# Engineering a nanobody against a CinA family protein

The target is a CinA family protein from Terrimonas ferruginea, or possibly one domain of it. The binding site combines a helical surface with neighbouring strand residues.

Target sequence: MINANLLNPIRDHLIQEQETLAVAESVTSGLLQFMFSQVDEASRFYEGGITVYNLQQKIRQLAVDPVHARQTNCVSEKVAEQMAKHVARLFGSNWGIGITGYASPVPEGNNKVYAYLAIAHGKEICYKGRLEAPEENAMAANQNYYAKSALTKLLMCLEQVVS

Starting nanobody: QVQLQESGGGLVQPGGSLRLSCAASGLTSDRYIMGWFRQAPGKEREFVAMILWSSGLADYADSVKGRFTISRDNGKNTVYLQMDSLKPEDTAVYYCAARRPTRFLSEEAESFDSWGQGTQVTVSS

In silico complex, binder last:
Amino acid sequence: MINANLLNPIRDHLIQEQETLAVAESVTSGLLQFMFSQVDEASRFYEGGITVYNLQQKIRQLAVDPVHARQTNCVSEKVAEQMAKHVARLFGSNWGIGITGYASPVPEGNNKVYAYLAIAHGKEICYKGRLEAPEENAMAANQNYYAKSALTKLLMCLEQVVS
Amino acid sequence: QVQLQESGGGLVQPGGSLRLSCAASGLTSDRYIMGWFRQAPGKEREFVAMILWSSGLADYADSVKGRFTISRDNGKNTVYLQMDSLKPEDTAVYYCAARRPTRFLSEEAESFDSWGQGTQVTVSS
């Protein structure tokens, strides 16, 4: 897979600004981590990431608010924001990505396919939003769509940095 | 001040195409985000698409992805919205918008500080 048209500019921006990135995944299950690992010179900007696939691990590894996470089945804007901020803190990176959602229709998501994405820089959220996907798509296609969307939003954030 | 003027709206049958143009003036840098929003009667203004002026990197509302294409021509200071496979629910006034770069990427209408007057698109048989 490849998304080189997104990944290479992301690398170039981060290296030029001497900044680093970490990722926290749920629904994408390591796909963003894999994509960043494929980039030449990844070690200069990519600190790594973590897949936190359930409530307990989001709480344990990333200190996600347990009350709110239970109320939302871990699928909310606030959970994604906490994942983004807290993974950056965990890895000591400047940037953090958090993504949580559904890749296929399930009762907990009212049979809708959607995810929340957040991107943090330092203590601030540079992007937060909801990504929607067609219910009829295969799970892997939705996971790829979410990962590409995350790359697109990150690159847009990086290109909007004002000195 | 950034000034924006839309053109290209009109009446089209379902399944048809239209191309909207937005002439921009007063851009003080190449870092603006340009966008298209739309507003149907009785509804709030809705994000359609945005494009980074400098790189041409674009993003879309999920409801129009695969049907609409935003583009820009830096030499003409113009943003375009190519709308294909139009549906009756695309009927709206379409607005061109611009915002200065910030560290916060937002698709909310309130984050855009320059607006055109709008152009009507009607999709009807």

All structures and binding effects are computed rather than measured. Numbering runs sequentially along each chain, without an antibody scheme.

The helical part of the site extends from target Tyr145 to Gln160, and the strand part includes target Glu124 to Lys128. Every substitution is made in the binder, starting from the best design so far, called the parent sequence.

## Round 1

Serine goes in place of Met50, which rests against target Met156, and leucine in place of Ser55, which hydrogen-bonds to target Glu159. Following these CDR2 substitutions, the target is predicted to be bound far worse than by the parent sequence. No reliable binding arrangement emerges, and the two effects cannot be separated. Neither change is kept.

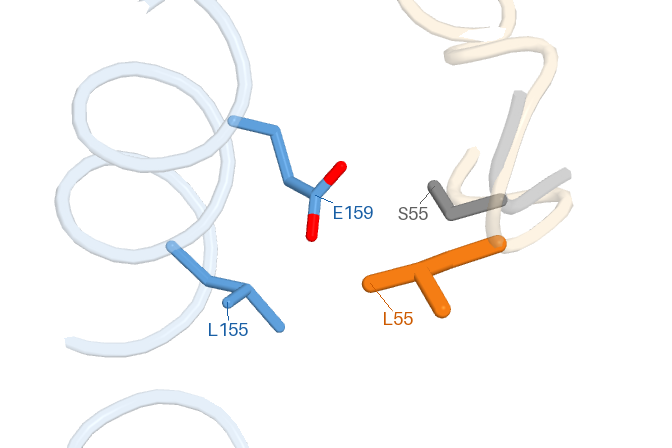
Leucine in place of Ser55 near target Leu155 and Glu159, with the old side chain gray, the new one orange and target residues blue. Throughout, dashed lines are the polar contacts of just the one model drawn; the text counts only contacts that most of the models share.

## Round 2

Arginine goes in place of CDR1's Ile33, which touches target Gln160, and glycine in place of CDR2's Leu52, which touches target Met156 and Glu159. The pair leaves the nanobody a much weaker predicted binder and is discarded. The complex cannot be modelled confidently, but lost nonpolar contact or the bulky new charge could be responsible.

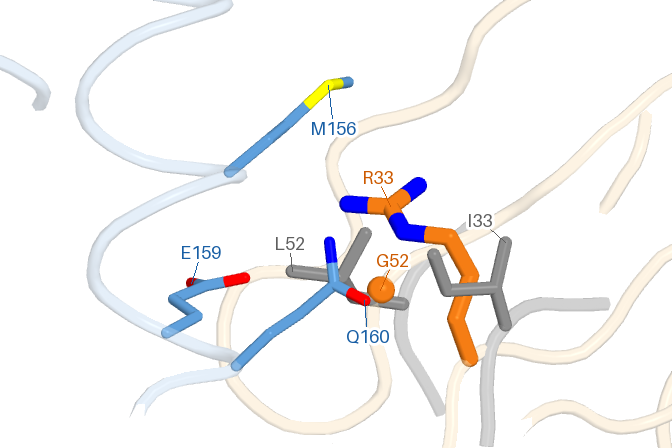
Arginine in place of Ile33 and glycine in place of Leu52, with target Met156, Glu159 and Gln160.

## Round 3

Asparagine goes in place of CDR1's Arg31, which hydrogen-bonds to the target's Val161 backbone, and tyrosine in place of CDR3's Phe104, which lies against target Glu124 and Ile125. Relative to the parent sequence, the pair is predicted to favor complex formation, and both are carried forward.

Asn31 makes no lasting contact, Tyr104 meets target Cys126, and binder Arg103 loses its hydrogen bond to target His121. These contacts do not explain the gain.

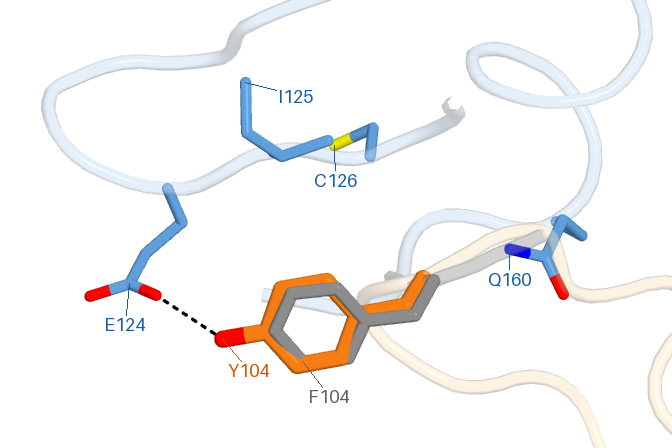
Tyrosine in place of Phe104, with target Glu124, Ile125 and Cys126.

## Round 4

Alanine goes in place of Asp59 in CDR2, and tyrosine in place of Leu105 in CDR3. Asp59 forms a salt bridge with target Lys153 and touches target Thr152 and Met156. Leu105 nestles among target Tyr127, Lys153, Met156 and Cys157, and shares a backbone hydrogen bond with target Cys126.

With both substitutions, predicted affinity decreases sharply, so the parent stands. No dependable structure results; a lost charge pair and crowding by the ring are both plausible causes.

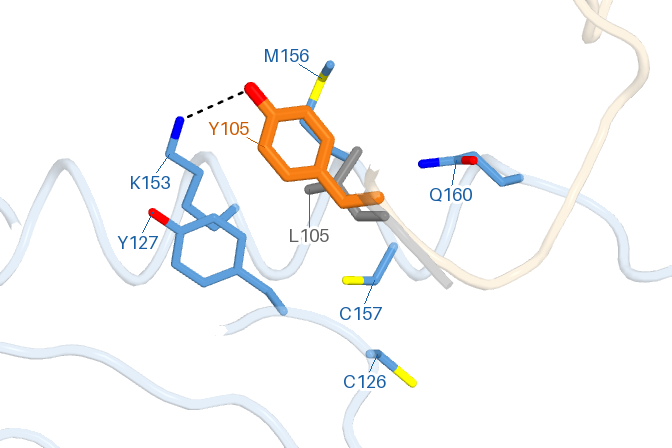
Tyrosine in place of Leu105, with target Tyr127, Lys153, Met156 and Cys157.

## Round 5

Valine goes in place of Tyr104, which touches target Cys126, and glutamine in place of Leu105, which sits between the target's strand and helix. Following these substitutions, the target is expected to be bound worse, and neither is kept.

Val104 only grazes target Ile125 and Cys126. Gln105 retains the backbone bond and strand contact but loses the helix, while binder Leu57 gains contact with target Glu159. Poorer packing at either substituted position may explain the decline.

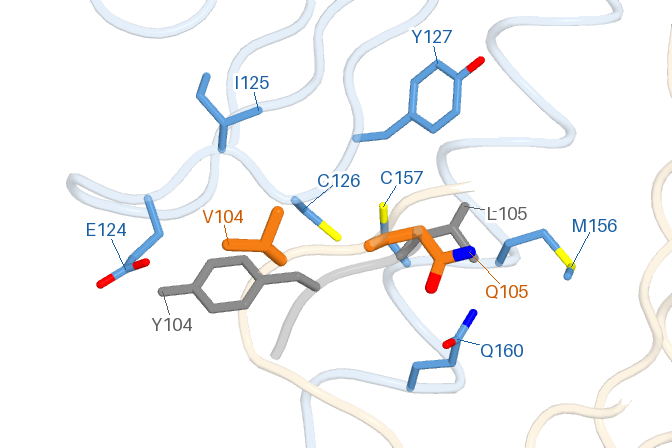
Valine in place of Tyr104 and glutamine in place of Leu105, with target Ile125, Cys126, Tyr127 and Met156.

## Round 6

Aspartate goes in place of Leu105, whose neighbours include target Tyr127, Met156 and Cys157. This alone leaves a far weaker binder in the prediction, and the parent stands. The binding geometry is uncertain, but a short, charged side chain probably suits these largely nonpolar surroundings poorly, since burying a carboxylate strips away its water.

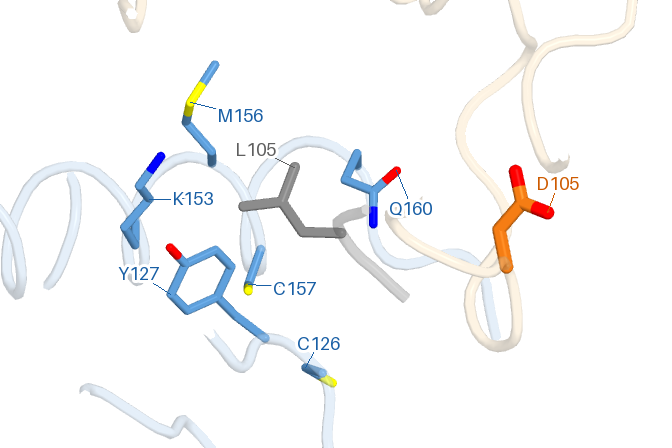
Aspartate in place of Leu105, laid onto the parent's pose, with target Tyr127, Met156 and Cys157.

## Round 7

Tyrosine goes in place of Asp59, the salt-bridge partner of target Lys153. Relative to the parent sequence, this seems to strongly disfavor the modelled complex, so aspartate stays. No trustworthy arrangement is found. A large neutral ring cannot replace the charge and may also crowd the helix.

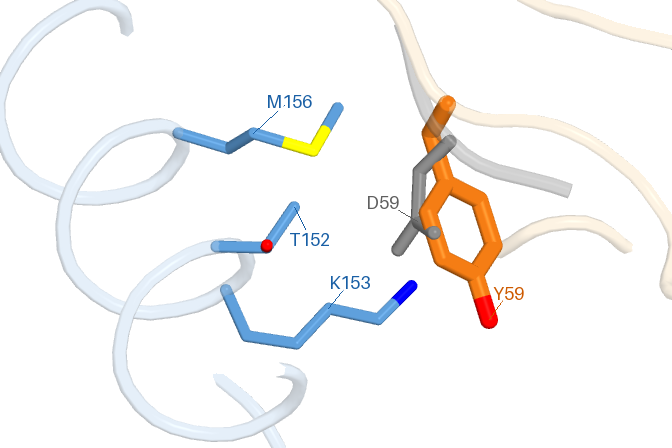
Tyrosine in place of Asp59, with target Thr152, Lys153 and Met156.

## Round 8

Threonine goes in place of Leu57, a CDR2 residue resting on target Leu155 and Met156. With this substitution, affinity is expected to increase, and the variant becomes the parent sequence.

Thr57 still touches target Leu155 and now hydrogen-bonds to target Glu159. With both a methyl and a hydroxyl group, threonine appears well matched to this border between nonpolar and charged surface.

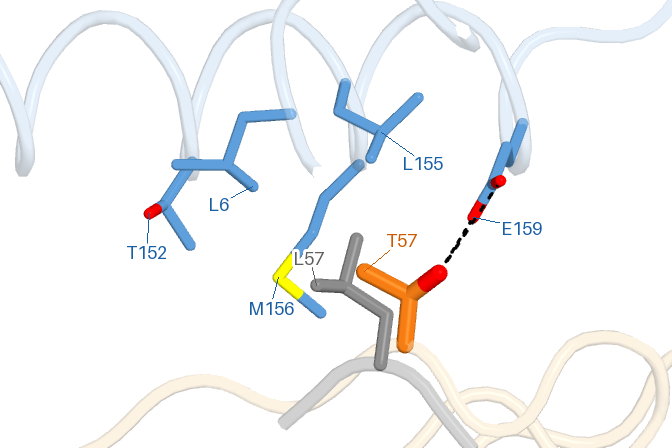
Threonine in place of Leu57, with target Leu155, Met156 and Glu159.

## Round 9

Isoleucine goes in place of Ser55, which hydrogen-bonds to target Glu159. Following this substitution, the target is predicted to be bound far worse, and serine stays. The new contacts cannot be assigned reliably. Isoleucine removes the hydroxyl, but it also adds branched bulk that may not fit beside the glutamate.

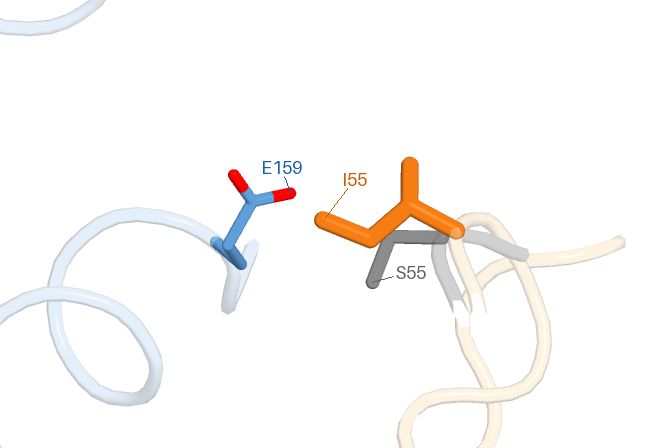
Isoleucine in place of Ser55, with target Glu159.

## Round 10

Threonine goes in place of Leu105, which spans from target Tyr127 to the helix. This leaves a much weaker predicted binder and is not kept.

Thr105 preserves the backbone bond, hydrogen-bonds to target Gln160 and touches target Met156, as binder Thr57 now does. However, it loses target Tyr127, Lys153 and Cys157. The added hydrogen bond apparently cannot repay the lost packing.

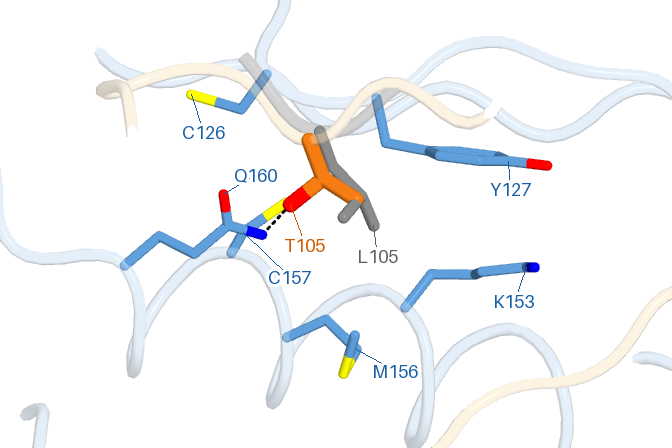
Threonine in place of Leu105, with target Cys126, Tyr127, Met156 and Gln160.

## Round 11

Lysine goes in place of Leu52, which touches target Met156 and Glu159. Arginine goes in place of Tyr104, which touches target Cys126 and hydrogen-bonds through its backbone to target Gln160. Relative to the parent sequence, the pair is predicted to disfavor complex formation and is dropped.

Lys52 trades its packing for a hydrogen bond to the backbone of target Glu159, a residue binder Thr57 now also lies against. Arg104 approaches the like-charged target Lys128. Lost packing or repulsion could contribute, but neither is isolated.

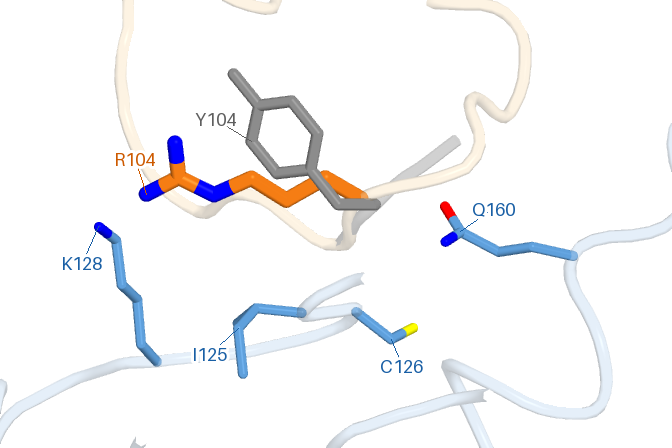
Arginine in place of Tyr104, with target Cys126, Lys128 and Gln160.

## Round 12

In CDR3, phenylalanine goes in place of Pro101, which rests on target Gln160, and serine in place of Thr102, which merely brushes target Gln160 and Val161. With these substitutions, computed affinity increases, and both enter the parent sequence.

Phe101 still lies against target Gln160, which now hydrogen-bonds to the backbone of binder Ser102 instead of Tyr104. That tyrosine gains contact with target Ile125 and Lys128. The loop may settle better along the strand, though neither substitution can be credited alone.

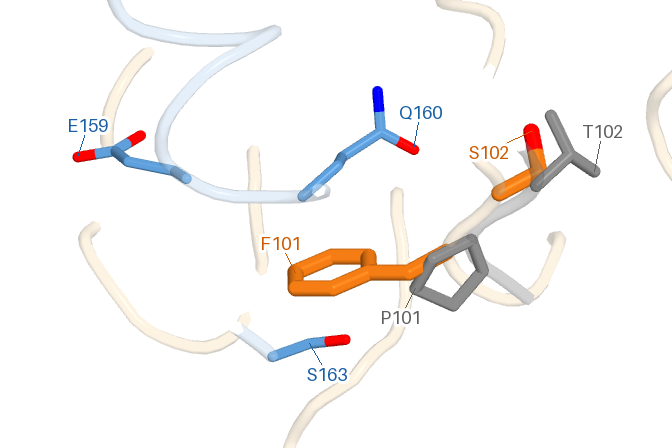
Phenylalanine in place of Pro101 and serine in place of Thr102, with target Glu159, Gln160 and Ser163.

## Round 13

Alanine goes in place of Ser102, whose backbone bonds to target Gln160, and arginine in place of Tyr104, which lies along target Ile125 to Lys128. Following these substitutions, the target is expected to be bound about as well as by the parent, which is retained.

Ala102 keeps the backbone bond, which needs no hydroxyl. Arg104 again sits near target Lys128, so that pairing seems tolerable here. This casts suspicion on Lys52 in round 11, although the backgrounds differ.

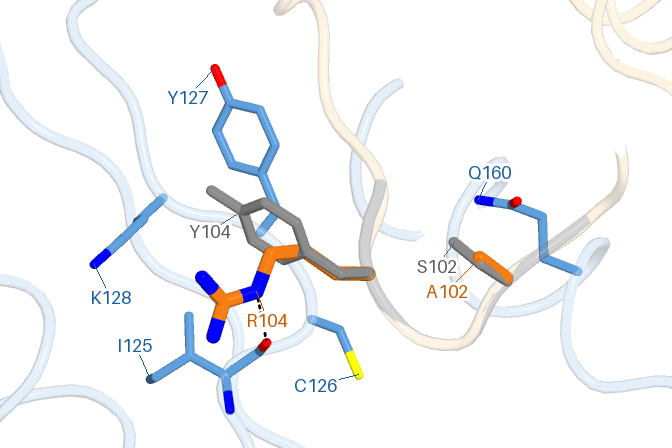
Alanine in place of Ser102 and arginine in place of Tyr104, with target Ile125 to Lys128 and Gln160.

## Round 14

Asparagine goes in place of Asp59, and lysine in place of Leu105; both original residues contact target Lys153 and Met156. The pair leaves a far weaker predicted binder and is discarded. No convincing complex is obtained. Removing a negative charge and adding a positive one near target Lys153 could both be costly.

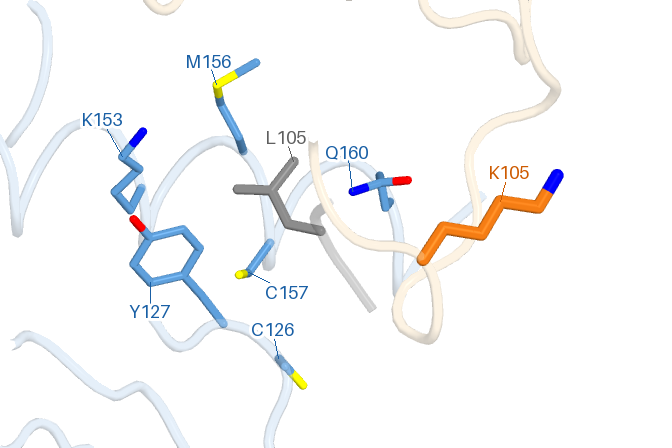
Lysine in place of Leu105, laid onto the parent's pose, with target Tyr127, Lys153 and Met156.

## Round 15

Proline goes in place of Ser55, a hydrogen-bond partner of target Glu159. Relative to the parent sequence, this seems to leave predicted complex formation essentially unaffected, and serine stays.

Pro55 rests against target Glu159, and binder Thr57 reaches target Met156. Binder Tyr104 exchanges contact with target Cys126 and Lys128 for hydrogen bonds to target Glu124 and Gln160. Serine's hydrogen bond thus appears replaceable, suggesting that bulk was isoleucine's difficulty.

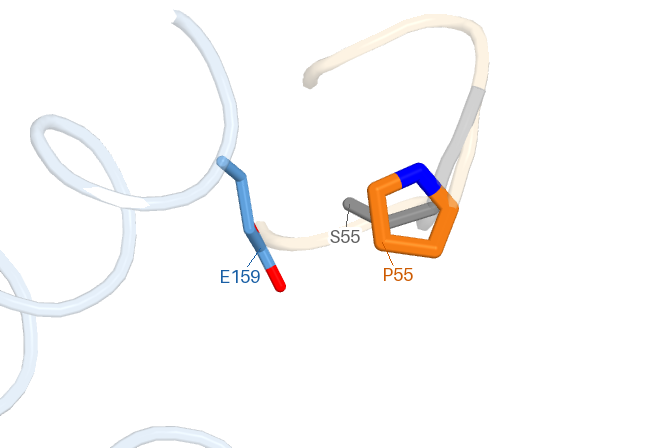
Proline in place of Ser55, with target Glu159.

## Round 16

Methionine goes in place of Arg103, now salt-bridged to target Glu124, and glutamate in place of Leu105, beside target Tyr127 and Met156. With these substitutions, affinity is expected to decrease greatly, and the parent stands. The binder cannot be placed with confidence. Breaking the salt bridge and putting charge in a nonpolar site may both contribute.

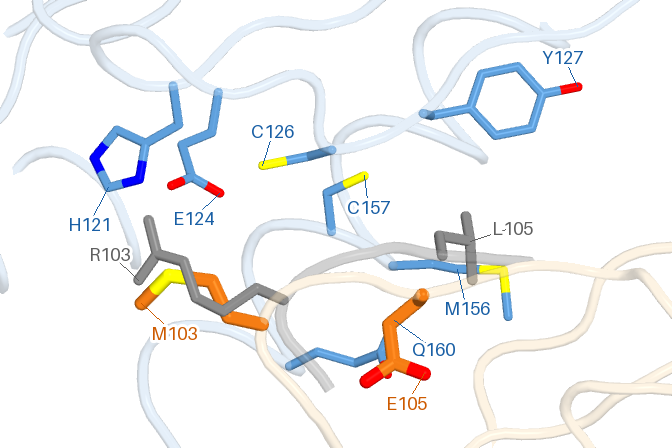
Methionine in place of Arg103 and glutamate in place of Leu105, laid onto the parent's pose, with target Glu124, Tyr127 and Met156.

## Round 17

Valine goes in place of Leu105, which contacts target Tyr127, Lys153, Met156 and Cys157. Following this substitution, the target is predicted to be bound far worse, so leucine stays.

Val105 keeps the backbone bond and most neighbours but no longer reaches target Lys153, and binder Tyr104 loses target Lys128. Nonpolar character alone seems insufficient; leucine's length and shape probably matter too.

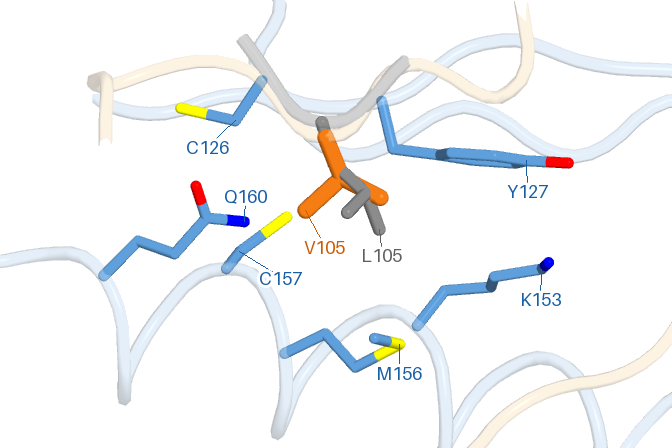
Valine in place of Leu105, with target Tyr127, Lys153, Met156 and Cys157.

## What the target wants from a binder

The best design comes from round 12 and carries Asn31, Thr57, Phe101, Ser102 and Tyr104. It is predicted to bind far better than the starting nanobody, with a confidently modelled interface.

Final sequence: QVQLQESGGGLVQPGGSLRLSCAASGLTSDNYIMGWFRQAPGKEREFVAMILWSSGTADYADSVKGRFTISRDNGKNTVYLQMDSLKPEDTAVYYCAARRFSRYLSEEAESFDSWGQGTQVTVSS

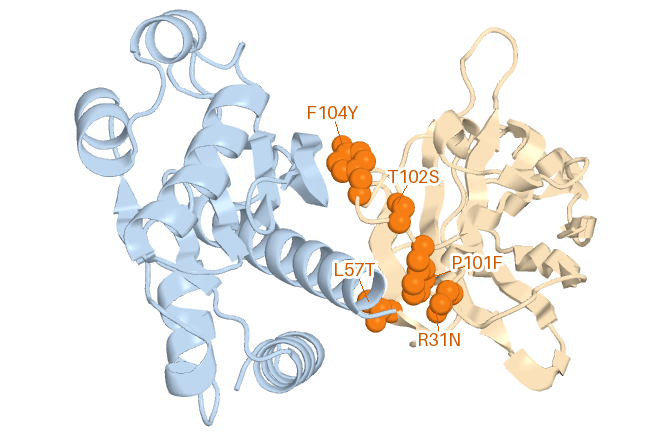
The final complex, with the target pale blue, the binder pale orange and side chains that differ from the start as orange spheres.

Above all, the predictions favor leucine at binder position 105, between the target's strand and helix, and aspartate at 59, opposite target Lys153. They favor threonine at 57 and a compact serine or proline at 55, both beside target Glu159. Nonpolar Ile33, Met50 and Leu52 of the binder seem worth keeping, although each was changed only alongside another residue.

In CDR3, the favored combination sets Phe101 and the Ser102 backbone against target Gln160, Arg103 against target Glu124, and Tyr104 along the strand, with some latitude at 102 and 104. Binder Glu107 also pairs with target Lys153, and framework Asp62 and Lys65 hydrogen-bond to target Tyr145, but these remain untested.

The predictions argue against bulky side chains at 55, an aromatic ring at 59, and shorter, polar or charged replacements for Leu105.